Substitutions in a minibinder against a DUF4325 domain-containing protein

The target was the DUF4325 domain-containing protein from Candidatus Nitrosocosmicus oleophilus.

Target sequence: MIAIHVIFIRDFISEDLKIKKSAATLVEKLIEDIPSNDIIIDFSNVNSITPEFVHQYLISKRKIKKEIHEVNLPSYVESIISKAQKSIKVT

Starting binder sequence: RFRRFFASAGYRLISMMITIDPNDDGSRTYTFDFYFKDEDGNPFRLTVEYTVDADGNTSQDIYGDRYDDPELRADAEAYADETVAQLAQ

The predicted pose of the binder on its target:
Amino acid sequence: MIAIHVIFIRDFISEDLKIKKSAATLVEKLIEDIPSNDIIIDFSNVNSITPEFVHQYLISKRKIKKEIHEVNLPSYVESIISKAQKSIKVT
Amino acid sequence: RFRRFFASAGYRLISMMITIDPNDDGSRTYTFDFYFKDEDGNPFRLTVEYTVDADGNTSQDIYGDRYDDPELRADAEAYADETVAQLAQ
């Protein structure tokens, strides 16, 4: 049996990803409870994302033991994620 | 045409799960569990079971919420067809 769970983050949360608690709830509560070990988060049609949201999202990913893959990242979102990943490693 | 699947029907596809099971008779079943919200934000679920037998013949069974909505059914079946074709490569 192979099980893959796809989450369309714009429609799951919002087209504007601003709220830290939304990132924490998505990863630490909702994704953690999904029985699949392989999770795809599809960023199609995301309008904006804040560094605060990204930072919390990445911190929350470190707390769970699932393989979470991001797809369809616009380049502006990729840049924010890359910078936040460097910031988290330093701290 | 890959703008927000099912958006033309006024429903939002929130998530889906794809389960792939080989069967003892050489067939393979792809189970699509779609998770939607309607215009009012109420959740509903729809399941497509897509089976490919050992000879490549396909069959589908669809059930769950709003399984008899013809537009939603057509979109879900088309999604399953395209996805199975890609995964079978």

All structures and binding outcomes described here were computed by a model, and none was measured.

Step 1. R4N, in the binder's N-terminal loop, ranked better than the starting design and was kept. The starting binder could not be placed on the target with confidence, so there were no earlier contacts to compare. The shorter, uncharged Asn4 only grazed target Asn45, too little contact to explain the gain.

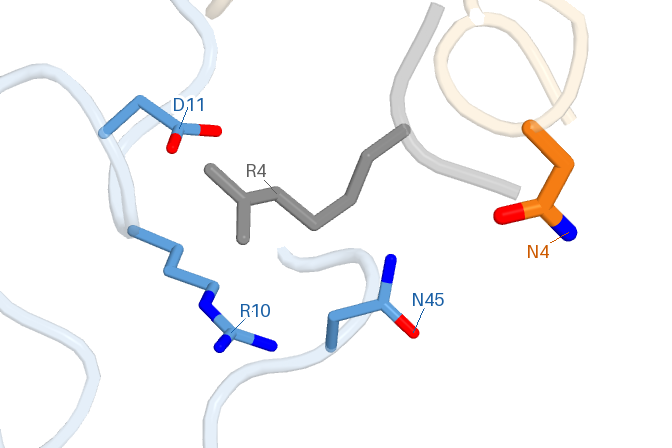
R4N near target Arg10, Asp11 and Asn45, with the old side chain in gray, the new one in orange and target residues in blue. Here and below, any dashes link polar atoms that lie close in one sampled model; only those that persist from model to model count as bonds in the text.

Step 2. I14V, in the binder's first strand, was predicted to strengthen binding and was carried forward. Like isoleucine, valine formed a backbone hydrogen bond with target Phe8 and rested against target Asp11 and Phe12. Elsewhere, binder Phe2 gained contact with target Ile40, and binder Asn4 with target Phe8. Valine keeps the branched shape that suits a strand, and losing one carbon may have let the binder settle differently.

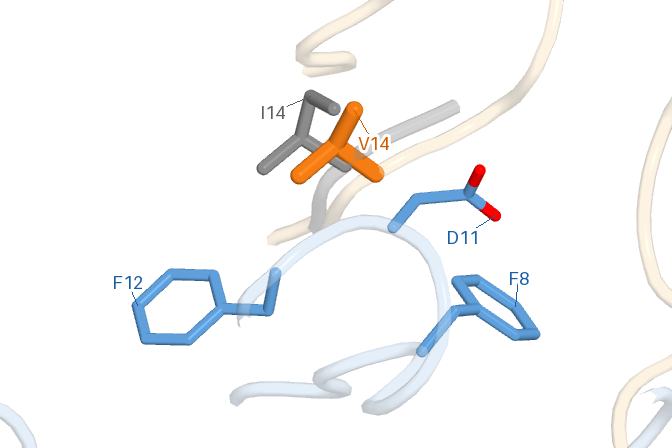
I14V with target Phe8, Asp11 and Phe12.

Step 3. With F2N and R3K in the loop and L13P and M16A in the first strand, the binder was predicted to bind more tightly and became the best design so far. Its position on the target shifted. Binder residue 2 traded hydrophobic contact with target Val6 and Ile40 for a hydrogen bond to the backbone of target Val46. Binder Lys3 and Phe5 both bonded through their backbones to target Asn45 and leaned on target Asn72. Binder Pro13 stayed against target Phe8, while binder Ala16 kept its backbone bond to target Val6 and also reached Phe8. Some contacts were lost, including binder Val14's backbone bond. The better-attached loop may have compensated, but no single substitution could be credited.

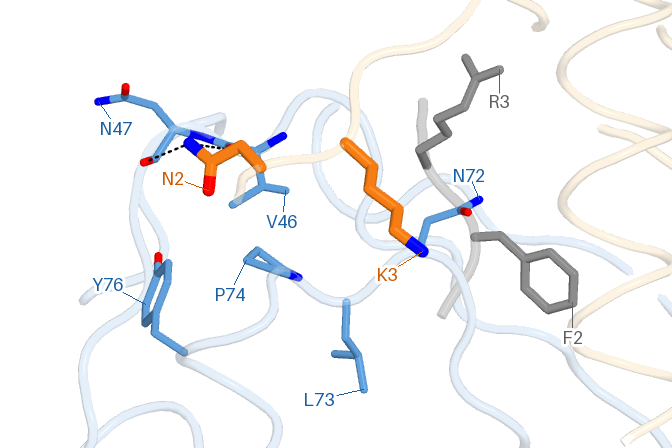
F2N and R3K, with the old binder laid onto the new pose, near target Val46, Asn47, Asn72 and Pro74.

Step 4. N4R, which restored the loop's original arginine, was predicted to be tolerated, ranking about level with the best design so far, and was not kept. Where asparagine had only brushed target Asn45, arginine lay against it and hydrogen-bonded to its backbone and to target Asn47. It also brought a positive charge near target Arg10, and that repulsion may have offset the new bonds.

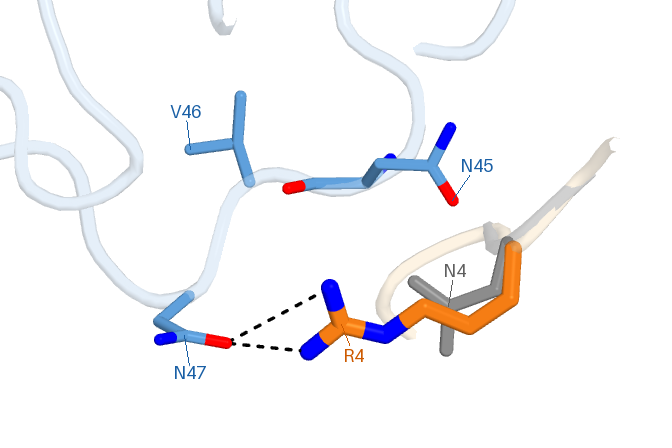
N4R with target Asn45, Val46 and Asn47.

Step 5. F5W in the loop, R12Q and A16G in the first strand and L87A in the helix together ranked far worse and were discarded. Tryptophan lost phenylalanine's contact with target Asn72, and neutral glutamine could not keep arginine's salt bridge to target Asp11. Glycine held the backbone bond to target Val6 but had no side chain to set against Val6 and Phe8, while binder Ala87 no longer reached target Ile40. Binder Gln86 also lost its hold on target Val71 and Asn72. These losses probably outweighed the contacts regained by binder Val14, though their separate costs were unknown.

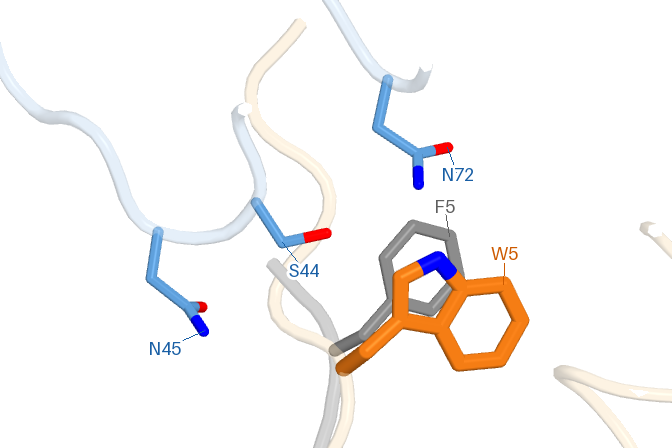
F5W with target Ser44, Asn45 and Asn72.

Step 6. R1Q, at the binder's N-terminus, left predicted binding about the same and was not adopted. Arginine and glutamine both only skimmed target Pro74 and Ser75, which suggested that the charge at this tip of the loop contributed little.

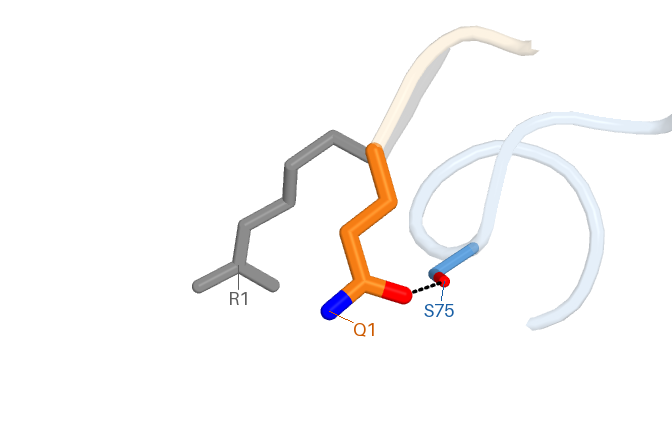
R1Q with target Ser75.

Step 7. N4R in the loop with Q86Y in the helix was predicted to be advantageous, and both were kept. Binder Arg4 rested on target Asn45, again near target Arg10. Tyrosine gave up glutamine's hydrogen bonds to target Asn72 but stayed against target Val71, a nonpolar side chain that may suit an aromatic ring. Binder Val14 regained its backbone bond with target Phe8 and binder Ile20 settled against target Ile2, although some packing was lost elsewhere. Because N4R alone had changed little in the same design, the gain probably came from Tyr86, alone or in concert with Arg4.

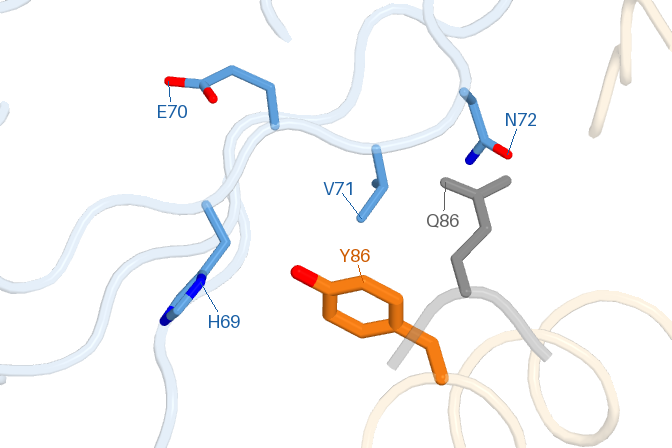
Q86Y with target His69, Glu70, Val71 and Asn72.

Step 8. P13M, S15M, A16N and I18G, all in the first strand, were predicted to be severely damaging and were dropped. The binder no longer had a reliable placement. Previously, binder Ala16 and Ile18 had paired backbones with target Val6 and Ile4, respectively, and both side chains had touched Val6. Binder Pro13 had met target Phe8, while binder Ser15 had made only glancing contacts. A polar asparagine and a flexible glycine plausibly undid this hydrophobic strand pairing, but the four effects could not be separated.

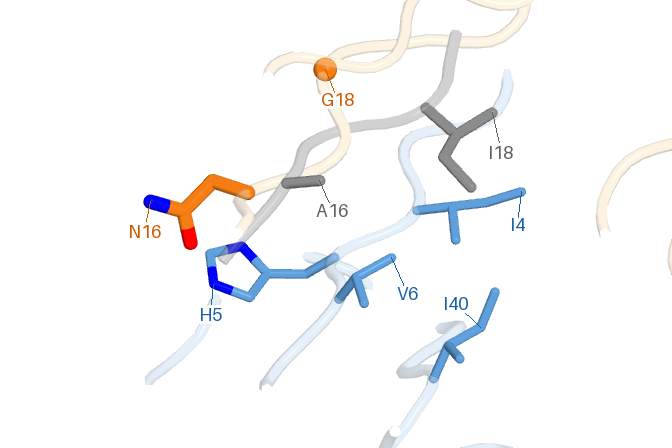
A16N and I18G with target Ile4, His5, Val6 and Ile40.

Step 9. R1N ranked about the same as the best design so far, which stayed in place. The binder's terminal arginine had by now formed a hydrogen bond with target Ser75, which the shorter asparagine scarcely reached. The bond was apparently worth little, as is common where water can replace a polar partner.

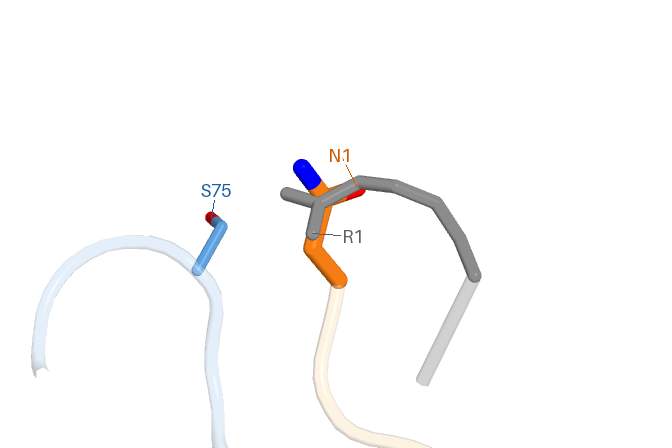
R1N near target Ser75, with the old binder laid onto the new pose.

Step 10. I20L, toward the end of the first strand, was expected neither to help nor to hurt and was not retained. Leucine preserved both the backbone hydrogen bond and the packing with target Ile2. The two side chains are equal in size and similarly hydrophobic, and their different branching seemed unimportant here.

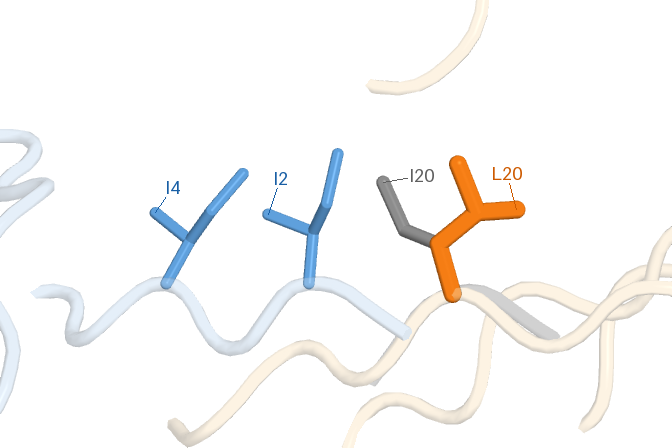
I20L with target Ile2 and Ile4.

Step 11. With V14I in the first strand and Y79F in the helix, the binder was predicted to bind more weakly, so neither was kept. Isoleucine maintained the backbone bond to target Phe8 and the contact with target Phe12, but lost touch with target Asp11. Phenylalanine still lay against target Phe8 but, lacking tyrosine's hydroxyl, lost the hydrogen bond and packing with target Asp42. That loss was a plausible cause, although reversing step 2 could also have contributed.

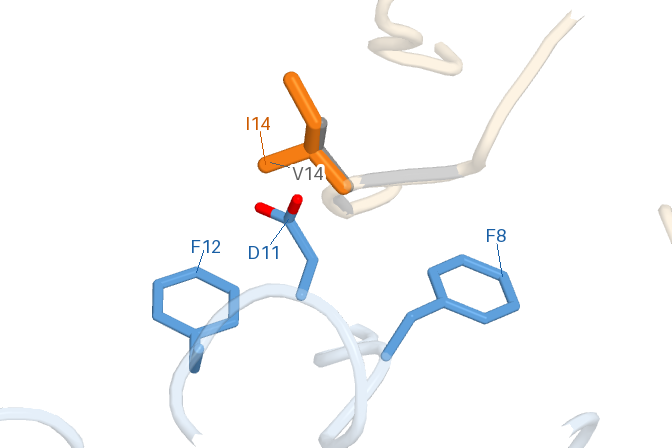
V14I with target Phe8, Asp11 and Phe12.

Step 12. K3R in the loop, V14I and Y35D in the first and second strands and Y86R in the helix were predicted to be tolerated without gain, and were left behind. Binder residue 3 remained at the fringe of target Ser44 and Asn72, and residue 35 had no lasting target contact in either form. This time isoleucine kept all of valine's contacts, so it did not always disturb the site. Arginine replaced tyrosine against target Val71, perhaps using the nonpolar stem of its side chain. Opposing effects could have been hidden within the group.

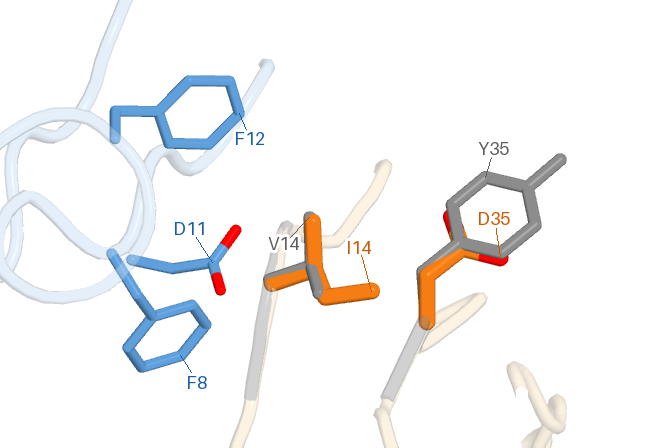
V14I and Y35D with target Phe8, Asp11 and Phe12.

Step 13. A16L, in the middle of the first strand, was predicted to weaken binding and was rejected. Leucine kept alanine's contacts with target Val6 and added one with target Phe8. On either side, however, binder Val14 lost its backbone bond to target Phe8 and its contact with target Phe12, and binder Ile20 lost its packing with target Ile2. The larger side chain may have wedged the paired strands apart, costing more than its new contact was worth.

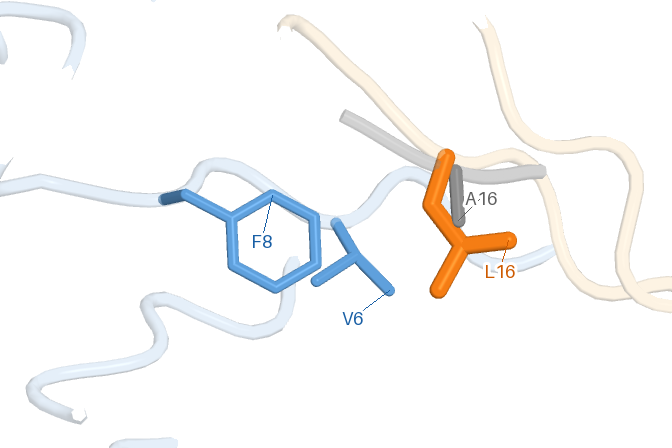
A16L with target Val6 and Phe8.

Step 14. R1N and A7P in the loop, with M17L and D21E in the first strand, ranked better and gave a new best design so far. Binder residue 1 lost its hydrogen bond to target Ser75, and leucine made lighter contact than methionine with target Ala3 and His5. Proline, like alanine, only brushed target Asn45, and glutamate lay against target Met1 as aspartate had. The contacts did not explain the gain. Proline might have stiffened the loop, but it was not tested alone.

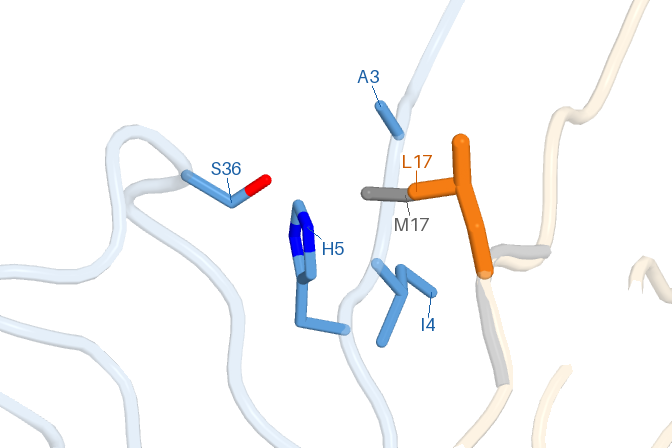
M17L with target Ala3, Ile4, His5 and Ser36.

Step 15. N2Q in the loop, V14R and I20M in the first strand and Y79K in the helix were expected to hurt greatly and were not carried forward. Glutamine lost only faint contacts, and arginine and methionine preserved the strand's backbone bonds. Arginine bonded to the backbone of target Asp11, and lysine formed a salt bridge with target Asp42 while still touching target Phe8. However, binder Lys37 lost its salt bridge to target Asp11, and binder Phe5 left target Asn72. Flexible, charged side chains may have been poor replacements for valine and tyrosine beside the target's aromatic rings, though no one substitution could be blamed.

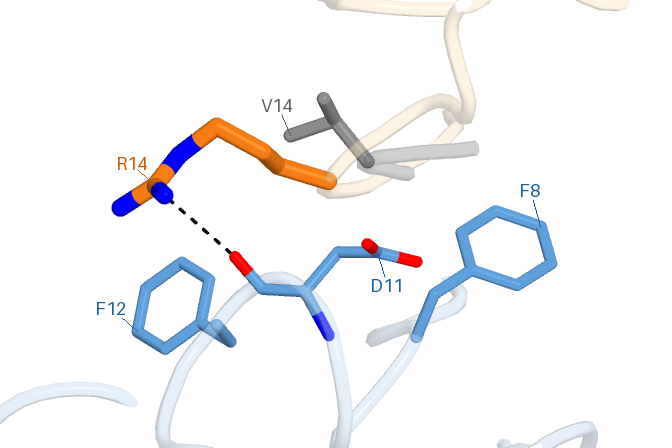
V14R with target Phe8, Asp11 and Phe12.

Step 16. A16Q, in the first strand, ranked far worse and was discarded. Alanine had fitted against target Val6 within the paired strands, whereas with glutamine the model found no dependable arrangement of the complex. Glutamine probably combined the crowding inferred for leucine with the cost of placing a polar amide on a hydrophobic surface.

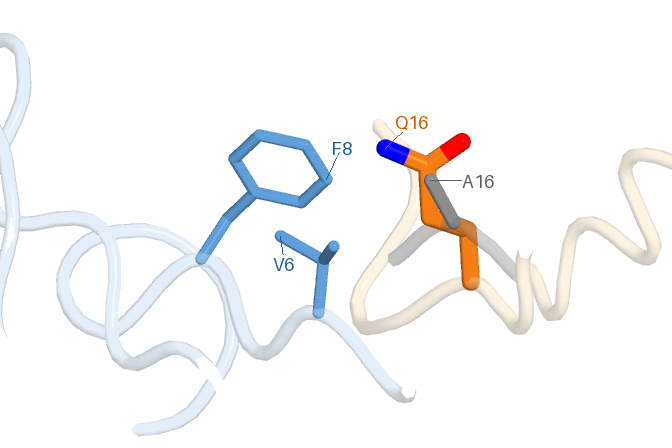
A16Q with target Val6 and Phe8.

Step 17. I20V in the first strand with Y79L in the helix was predicted to weaken binding sharply, and the pair was set aside. The binder's position on the target became uncertain. Valine shortened the side chain that had met target Ile2, while leucine removed the ring and hydroxyl that had engaged target Phe8 and Asp42. Either could have been responsible, although the result fitted the earlier setbacks in which binder Tyr79 was replaced.

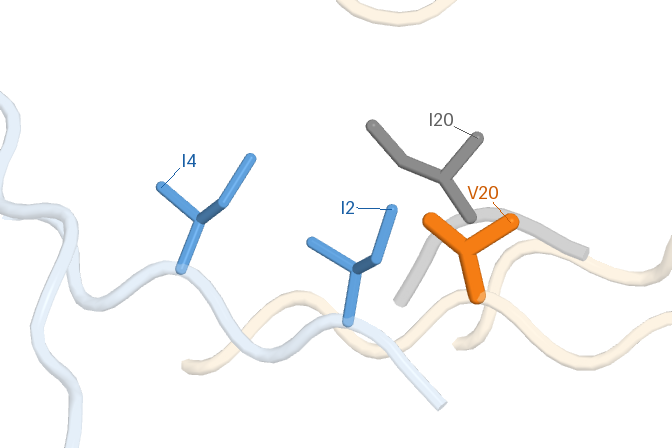
I20V with target Ile2 and Ile4.

The best design overall came from step 14. It ranked far better than the start and had a confidently predicted interface. It carried R1N, F2N, R3K, A7P, L13P, I14V, M16A, M17L, D21E and Q86Y, with position 4 back at arginine.

Final binder sequence: NNKRFFPSAGYRPVSALITIEPNDDGSRTYTFDFYFKDEDGNPFRLTVEYTVDADGNTSQDIYGDRYDDPELRADAEAYADETVAYLAQ

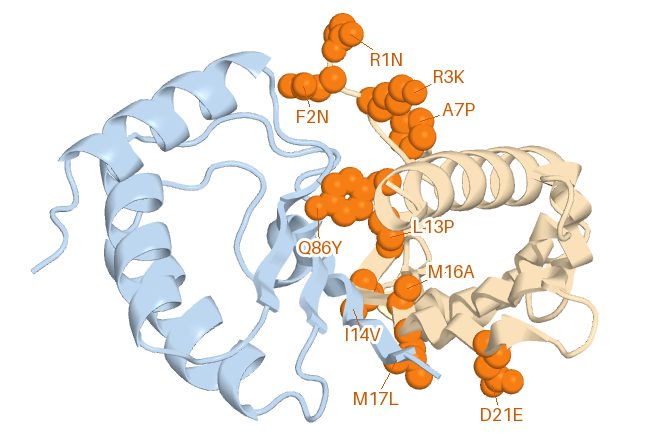
The whole final complex, with the target in pale blue, the binder in pale orange and side chains that differ from the start as orange spheres.

The predictions favored a binder strand running antiparallel to the target's first strand, with binder Val14, Ala16, Ile18 and Ile20 pairing backbones with target Phe8, Val6, Ile4 and Ile2, respectively. Nonpolar side chains suited these positions. The clearest preference was for small alanine at 16, while valine had an edge over isoleucine at 14 when tested alone, and isoleucine or leucine served at 20.

Around that strand, the predictions favored tyrosine at binder position 79, meeting both target Phe8 and Asp42, although it was only ever replaced alongside other substitutions. They also favored a large side chain such as tyrosine at 86, against target Val71. In the final model, the positive charges of binder Arg12 and Lys37 paired with target Asp11, binder residues 4 to 6 hydrogen-bonded to target Asn45, and binder Phe6 and Pro13 lay against target Phe8. Binder position 1 was permissive. The predictions argued against bulky or polar residues at 16 and, less certainly because the substitutions came in groups, against glycine in the pairing strand, replacing Tyr79 or giving up the salt bridges to target Asp11.